A tryptophan sits partway along the first helix of the MmcQ-like protein, with small alanines, an isoleucine and a leucine around it and acidic residues toward the start of the helix. This partly greasy, partly charged surface, together with nearby loops, was the target for a helical minibinder of 77 residues.

Target sequence: MTRDEVIAWCLAQPGAVETYPFGEHVLVVKVTGKAFAYIGFAENSIALRCGVTAEEAAAVRARHPDAMRPMGYQSRHGWNTITLDSSIPDAELQELLAASYDHARS

Starting binder sequence: LREVFMRLIRAFAAVARADPEVAEQLFGGRRYRSSREGFARLGEVLREYLRRQPRAFRRLTGLTAGELEELIRRVSQ

In silico complex, binder last:
């Protein structure tokens, strides 16, 4: 999936809200007031919640260690940064998107 | 140019929320290698929806047919 396909997927979700809390260079998609995707326009990467703990986030990164890295401090709450380099199968990336969306809804 | 991409994406999102089969037309069983290929497909999906349901398209997206074609043309450049 490309960055623009990720944006289209996220905004098509029920209750999704397009926000720019850090200015125009980062799109933060929210549902119920909670972020579920960070999308940088300057780089080819996104950030998703891949669990609720650093350990859960690390388990997901272990599947794609070259494409995924911790999202700084937010990694302690399950967040990873993902490089959109086509190494992650589209079906798996859609599952990660859906899981992050579901975390924000719950 | 980013503004043009986002206008087209927002139009798609509005239609896809109202009609889940539209989301399937973009995300179901396909692979895009570039943003250009992805936007070409997104434009095709929107054109087909406009052809089938012109009043719903206008209501959901706020776009005329001419405005849709202009957005598609600009993302192709």
């Amino acid at each position: 999936m490309t960055r623009d396909e990720v944006i289209a997927w996220c905004l098509a979700q029920p209750g999704a809200v397009e926000t720019y809390p850090f200015g125009e260079h980062v799109l933060v998609v929210k549902v119920t007031g909670k972020a579920f995707a960070y999308i940088g326009f300057a780089e080819n990467s996104i950030a998703l919640r891949c669990g609720v703990t650093a350990e859960e986030a690390a388990a997901v990164r272990a599947r794609h260690p070259d494409a995924m890295r911790p999202m700084g401090y937010q990694s302690r709450h399950g967040w990873n940064t993902i490089t959109l380099d086509s190494s992650i199968p589209d079906a798996e990336l859609q599952e990660l998107l859906a899981a992050s969306y579901d975390h924000a809804r719950s | 140019l980013r503004e043009v991409f986002m206008r087209l994406i927002r139009a798609f999102a509005a239609v896809a929320r109202a009609d889940p089969e539209v989301a399937e037309q973009l995300f179901g069983g396909r692979r895009y290698r570039s943003s250009r290929e992805g936007f070409a497909r997104l434009g095709e999906v929107l054109r087909e929806y406009l052809r089938r349901q012109p009043r719903a398209f206008r209501r959901l997206t706020g776009l005329t047919a001419g405005e849709l074609e202009e957005l598609i043309r600009r993302v192709s450049q």

Every structure and binding outcome here was predicted by computation, and none was measured.

In the starting model, the binder's first helix laid Met6, Ile9, Phe12 and Ala13 against the target, flanked by Arg2 and Arg17, while its Arg10 formed a salt bridge with target Glu18. The second helix contributed Phe27, the following loop Arg30 and Tyr32, and the third helix Ser35 and Phe39. Each variant made one replacement in the parent sequence, meaning the best binder up to that point.

## Ala23Phe

For Ala23Phe, predicted binding to the target was higher. Alanine at this spot on the binder's second helix had made no lasting contact, whereas phenylalanine reached target Trp9 and Ala12. A larger hydrophobic side chain probably suited this nonpolar patch. Binder Met6 lost its contact with target Phe41, and binder Ser35 its hydrogen bond to target Asp4, but the replacement came out ahead and was carried forward.

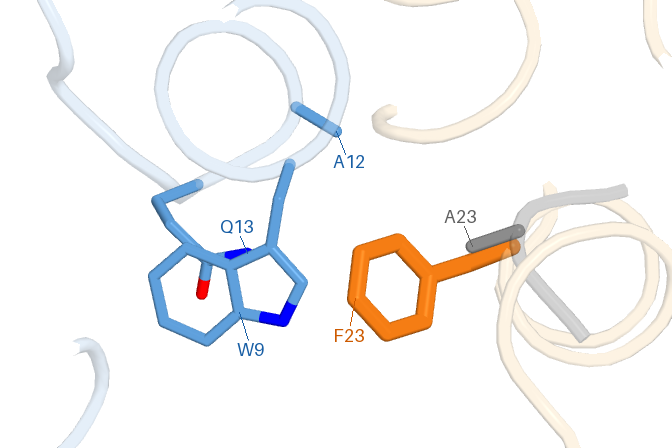
Ala23Phe beside target Trp9, Ala12 and Gln13, with the old side chain in gray, the new one in orange and target residues in blue. Here and below, any dashes link polar atoms that lie close in one sampled model; the text counts only contacts that most of the models share.

## Phe5Arg

The Phe5Arg variant was predicted to bind more strongly than the parent sequence. The phenylalanine, on the first helix, had only grazed target Asp4, and arginine formed a salt bridge with it. That pairing of opposite charges apparently outweighed both the nearby positive charge of target Arg3 and the loss of binder Tyr32's contact with target Glu5. Arg5 joined Phe23 in the parent sequence.

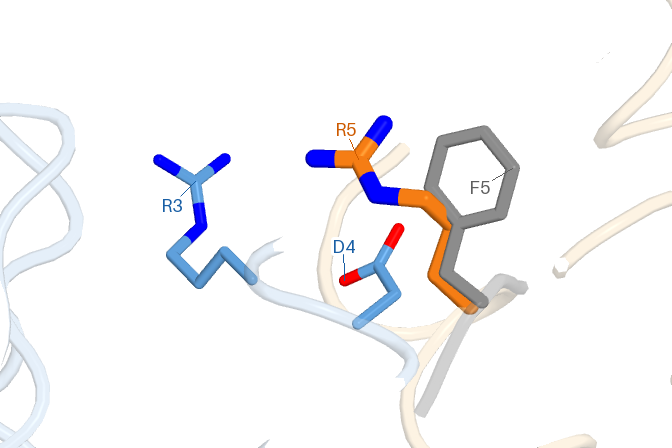
Phe5Arg with target Arg3 and Asp4.

## Phe27Trp

Introducing Phe27Trp gave looser binding in the model. Phenylalanine had rested against target Met1, Glu5, Ala8 and Trp9, with a backbone hydrogen bond to target Gln94. Tryptophan kept much of that company and hydrogen-bonded to Glu5, but neither it nor binder Phe12 now lay against Ala8. The bulkier ring may have kept the binder from settling closely onto the target helix. Phe27 stayed.

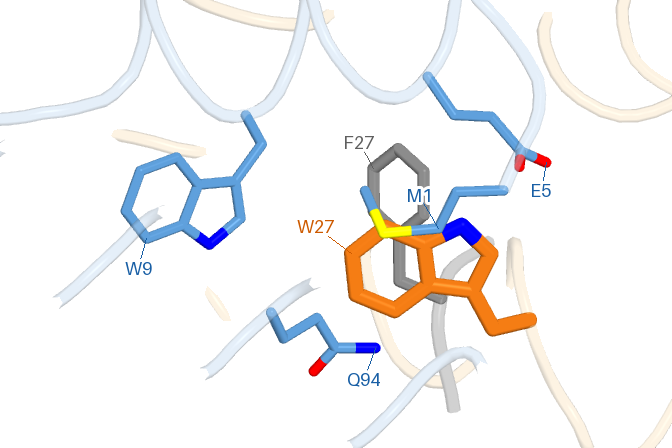
Phe27Trp with target Met1, Glu5, Trp9 and Gln94, the old binder overlaid on the new pose.

## Phe12Lys

The binder with Phe12Lys was a far weaker predicted hit than the parent sequence. Phenylalanine on the first helix had covered target Ala8, and with lysine the binder could not be placed reliably. An alanine methyl group offers a charged amine nothing in return for the water it must shed, which is a plausible reason. The replacement was dropped.

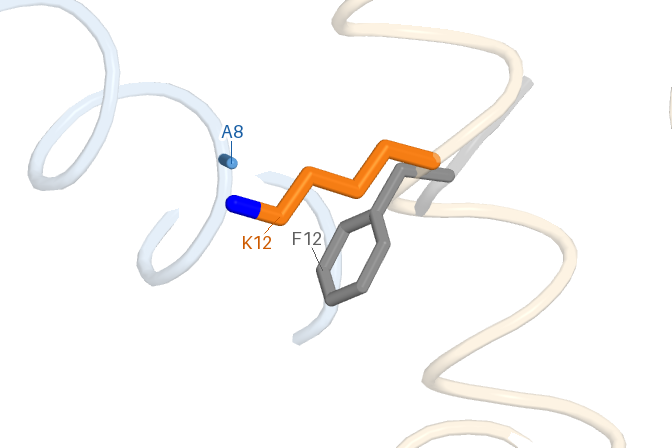
Phe12Lys next to target Ala8.

## Arg17Leu

For Arg17Leu, computed binding was far lower. Arginine had hydrogen-bonded to the backbone of target Leu11 and leaned on target Ala12. Leucine only brushed target Pro14, and the binder shifted position. A leucine side chain cannot donate a hydrogen bond, so the variant probably lost an anchor at the end of the target helix. Arg17 was retained.

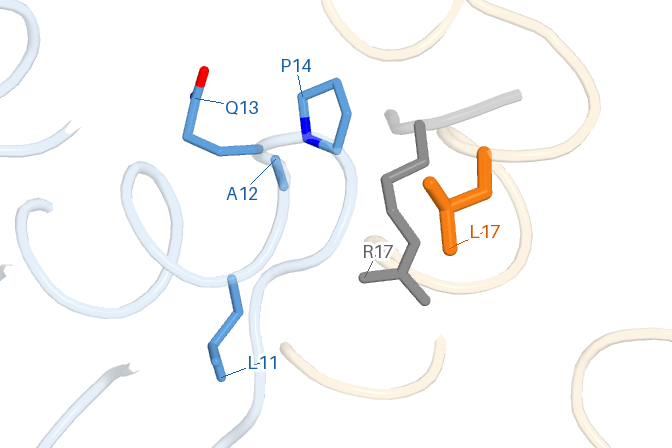
Arg17Leu with target Leu11, Ala12, Gln13 and Pro14.

## Phe27Ser

When evaluated, Phe27Ser was predicted to bind about as strongly as the parent sequence. Serine gave up the ring's contacts with target Met1, Glu5, Ala8 and Trp9 and scarcely reached target Asp90. Meanwhile, binder Ala13 and Phe23 settled against target Ala8, and binder Leu26 against target Glu5. These neighbors may have made up for the missing ring. With no clear gain, the parent sequence stood.

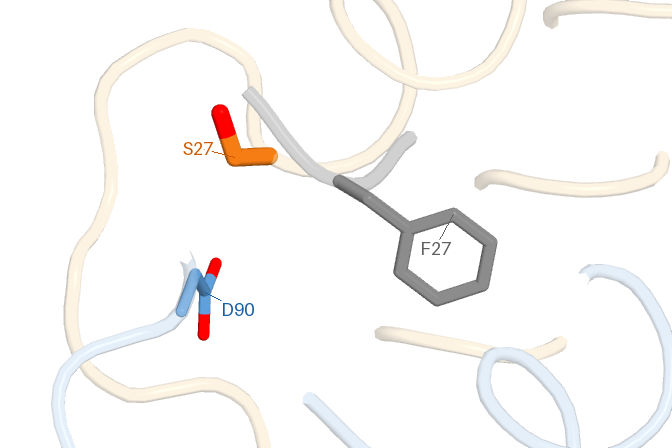
Phe27Ser with target Asp90, the old binder overlaid on the new pose.

## Ile9Leu

With Ile9Leu introduced, predicted binding became far looser. Isoleucine had sat in the middle of the interface against target Asp4, Ile7 and Ala8, and the leucine variant yielded no trustworthy complex. The two side chains contain the same atoms but branch at different carbons, which suggests that shape mattered here as well as hydrophobicity. Leucine was not kept.

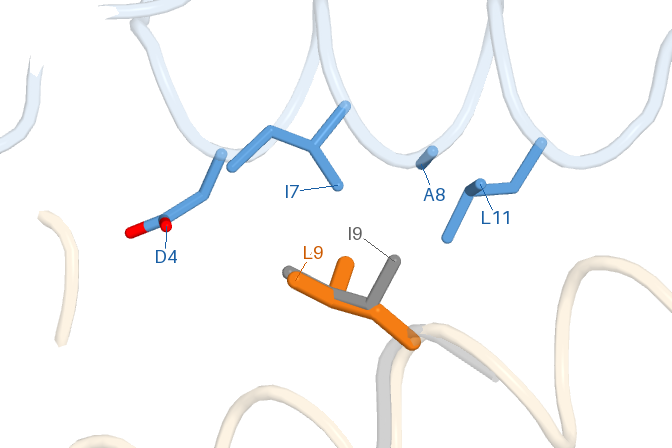
Ile9Leu among target Asp4, Ile7, Ala8 and Leu11.

## Arg17Trp

The binder carrying Arg17Trp was a much weaker hit than the parent sequence in the predictions. Arginine's hydrogen bond to the target's Leu11 backbone and its contact with Ala12 gave way to a model too uncertain to read. Tryptophan can donate a hydrogen bond, but its rigid ring presumably could not copy arginine's long, flexible reach. Arg17 remained.

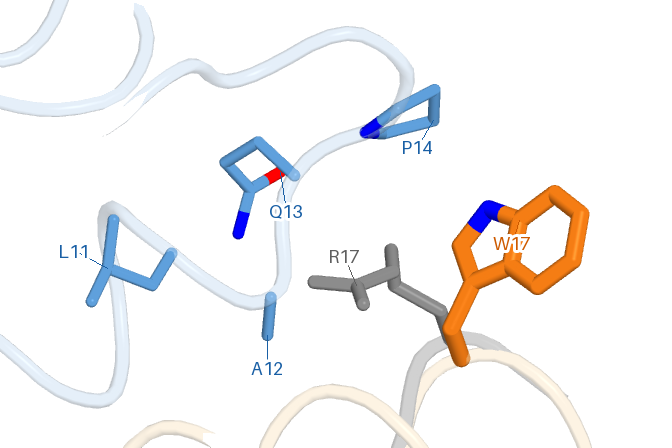
Arg17Trp near target Leu11, Ala12, Gln13 and Pro14.

## Ile9Val

For Ile9Val, modeled binding was lower. Valine still touched target Ile7 and Ala8 but lost isoleucine's contact with target Asp4. It shares isoleucine's branch next to the backbone and has one carbon fewer, so it probably fit the same space less fully. That would also explain why it cost less than leucine. The parent sequence kept Ile9.

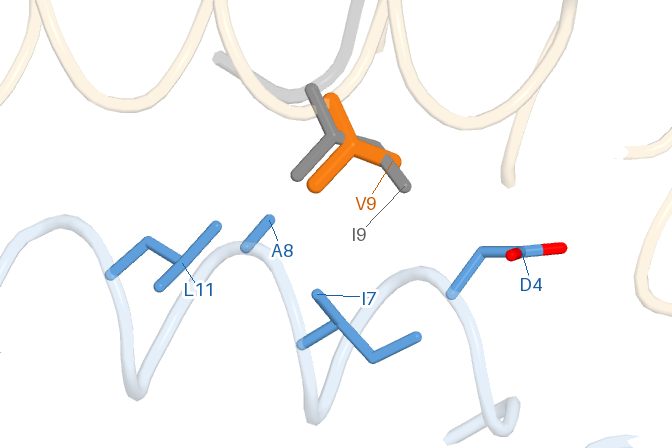
Ile9Val with target Asp4, Ile7, Ala8 and Leu11.

## Phe23Leu

The Phe23Leu variant was expected to bind about as well as the parent sequence. Where the ring had lain on target Trp9 and Ala12, leucine merely skimmed Ala12 and Gln13, and binder Arg5 lost its salt bridge to target Asp4. The contacts did not explain why these losses cost so little. Phe23 was kept, although an aromatic ring did not appear essential.

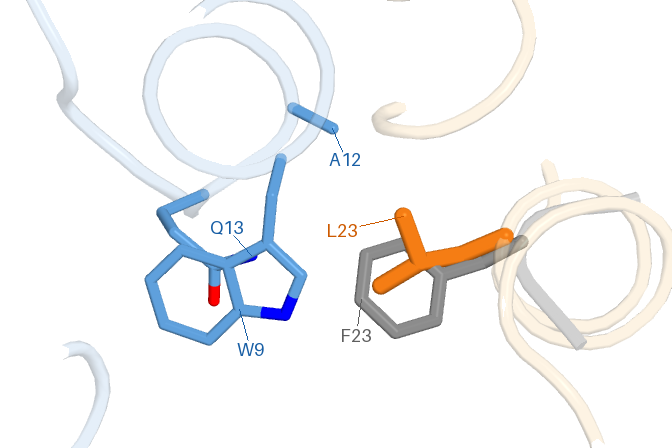
Phe23Leu beside target Trp9, Ala12 and Gln13.

## Arg2Ile

Introducing Arg2Ile loosened predicted binding. At the start of the first helix, isoleucine preserved arginine's contact with target Phe41 but not its hydrogen bond to the backbone of target Glu24. Farther away, binder Phe12 and Phe27 came off target Ala8, and Phe27 also left target Trp9. In exchange, binder Phe23 reached Ala8 and binder Arg30 formed a salt bridge with target Glu5. This wider rearrangement may have mattered more than the missing hydrogen bond. The variant was set aside.

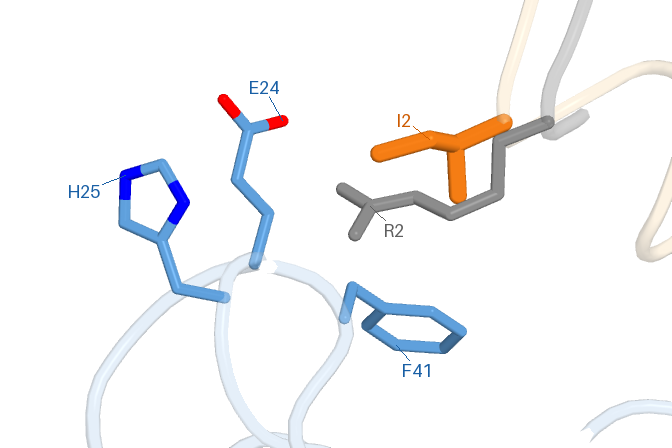
Arg2Ile with target Glu24, His25 and Phe41.

## Ile9Arg

The binder with Ile9Arg was computed to be a far weaker hit than the parent sequence. Isoleucine's fit against target Asp4, Ile7 and Ala8 was gone, and no dependable binding arrangement emerged. Even with an aspartate close by, a long, charged side chain was probably too much for this snug, largely nonpolar spot. Ile9 stayed.

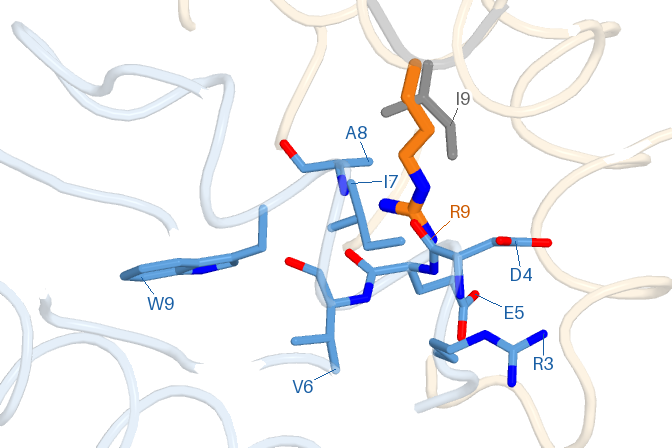
Ile9Arg overlaid on the earlier design's pose, with target residues Arg3 through Trp9.

## Gly38Phe

For Gly38Phe, predicted binding was far higher. Glycine, on the third helix, had hardly reached target Glu5. Phenylalanine spread across target Asp4, Glu5 and Ala8, likely filling space that glycine had left empty. Acidic side chains have nonpolar carbons below their charged tips, and a ring can rest on these. Replacing glycine also tends to steady a helix.

Elsewhere, binder Arg17 picked up contact with target Gln13 and binder Tyr32 returned to target Glu5, while binder Phe27 left target Met1. Phe38 was carried forward with Arg5 and Phe23.

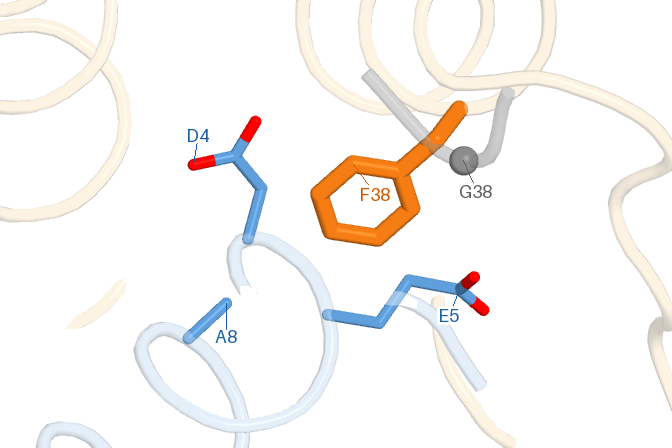
Gly38Phe with target Asp4, Glu5 and Ala8.

## Arg2Leu

Arg2Leu was predicted to bind about as strongly as the new parent sequence. Leucine held on to target Phe41 and gave up the hydrogen bond to the target's Glu24 backbone, so that bond seemed dispensable here. Isoleucine had fared worse, but in a parent sequence without Phe38, so the difference could reflect either side-chain shape or background. Arg2 remained.

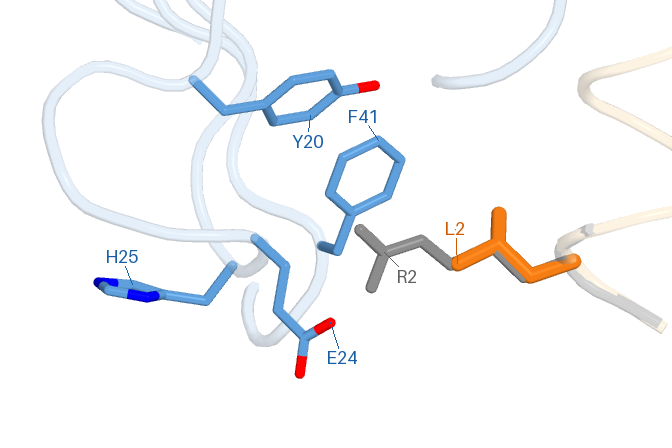
Arg2Leu near target Tyr20, Glu24, His25 and Phe41.

## Phe38Tyr

Putting in Phe38Tyr led to looser modeled binding. Tyrosine still lay against target Asp4 and Glu5 but no longer against Ala8, and binder Tyr32 lost its contact with Glu5. The added hydroxyl needs room and either water or a bonding partner, and it may have nudged the ring out of place. Phe38 was retained.

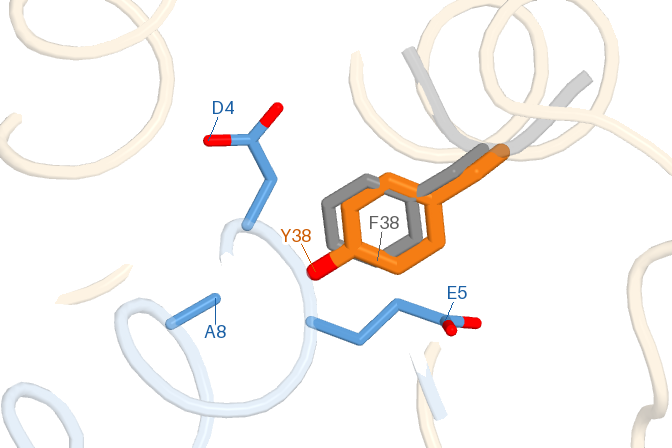
Phe38Tyr with target Asp4, Glu5 and Ala8.

## Ser35Asn

The binder with Ser35Asn was a predicted hit comparable to the parent sequence. Serine, on the third helix, had made only glancing contact with target Thr2 and Asp4. Asparagine hydrogen-bonded to both and rested against Asp4. Such bonds often just replace bonds to water, which may be why they brought no clear benefit. The replacement was not adopted.

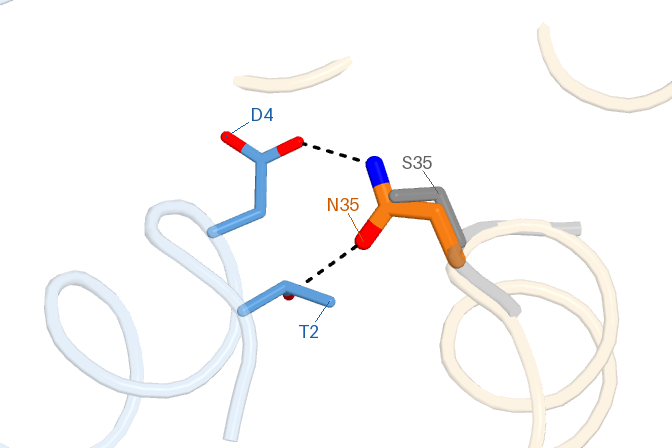
Ser35Asn beside target Thr2 and Asp4.

## Val45Ile

For Val45Ile, computed binding held steady. Neither side chain at this third-helix position made a persistent contact with the target, and the binder seemed to absorb the extra carbon. Binder Phe12 did lose its contact with target Ala8, at no evident cost, hinting that the Phe12Lys result involved more than that contact alone. Val45 stayed.

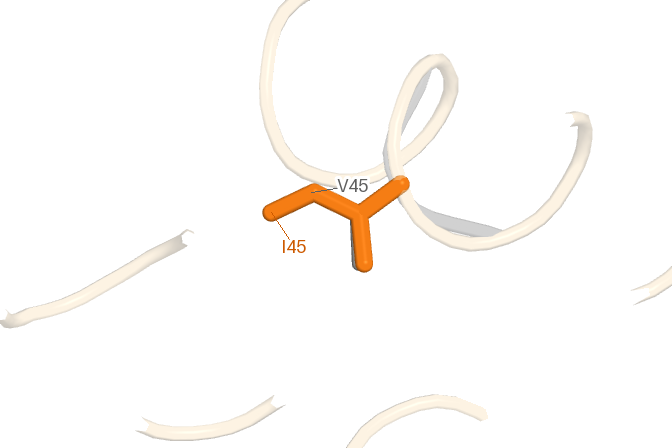
Val45Ile, with no target residue close enough to be drawn.

## Phe27Met

The Phe27Met variant was expected to bind about as strongly as the parent sequence. Methionine kept the contact with target Trp9 and let go of target Glu5 and Ala8. Together with the serine and tryptophan variants, this suggested that position 27 tolerated losing its ring better than gaining a larger one. The parent sequence was unchanged.

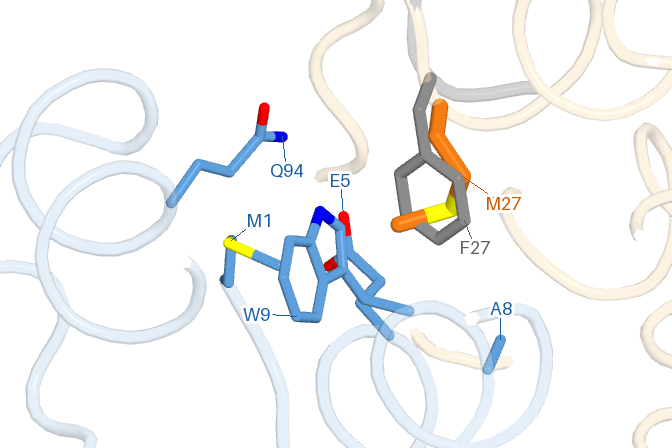
Phe27Met with target Met1, Glu5, Ala8, Trp9 and Gln94.

## Arg2Met

Introducing Arg2Met left predicted binding about level. Like leucine, methionine lay against target Phe41 without arginine's hydrogen bond to the target's Glu24 backbone. Its flexible, nonpolar chain probably stood in for arginine's carbon stem. The replacement was not carried forward.

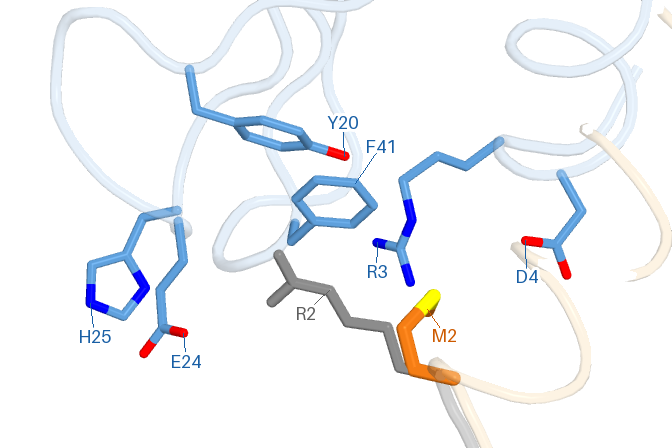
Arg2Met with nearby target residues including Tyr20, Glu24, His25 and Phe41.

## What the target wants

The best design overall combined Phe5Arg, Ala23Phe and Gly38Phe. It was predicted to bind far more strongly than the starting binder, and its interface was modeled with confidence.

Final binder sequence: LREVRMRLIRAFAAVARADPEVFEQLFGGRRYRSSREFFARLGEVLREYLRRQPRAFRRLTGLTAGELEELIRRVSQ

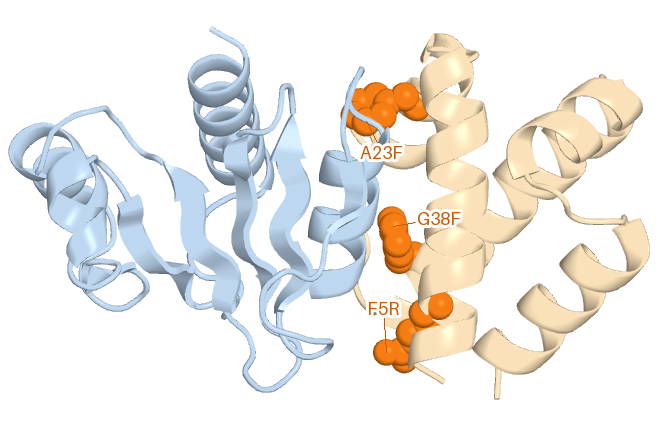
The whole final complex, with the target in pale blue, the binder in pale orange and the side chains that differ from the start as orange spheres.

The predictions favored a close-fitting hydrophobic cover over the target helix around Ala8. On the binder, that meant isoleucine at position 9, where even close relatives fell short, and phenylalanine at 12 and 38. Position 23, facing target Trp9 and Ala12, favored a hydrophobic side chain larger than alanine, with leucine doing about as well as phenylalanine.

Around that center, the models favored binder arginines at 17, reaching the backbone of target Leu11, and at 5, opposite target Asp4. Binder Met6, Arg10, Ala13 and Phe39 also sat in the final interface but were never varied. There was more freedom at binder position 2, which accepted leucine or methionine, at 27, which accepted serine or methionine, and at 35 and 45, which took modest changes.

The predictions argued against a positive charge at binder positions 9 and 12, leucine or tryptophan at 17, tryptophan at 27, tyrosine at 38 and, in the background tested, isoleucine at 2. They favored filling the space along the target helix with nonpolar side chains of matching shape, and gave no clear reward for extra hydrogen bonds at its edge.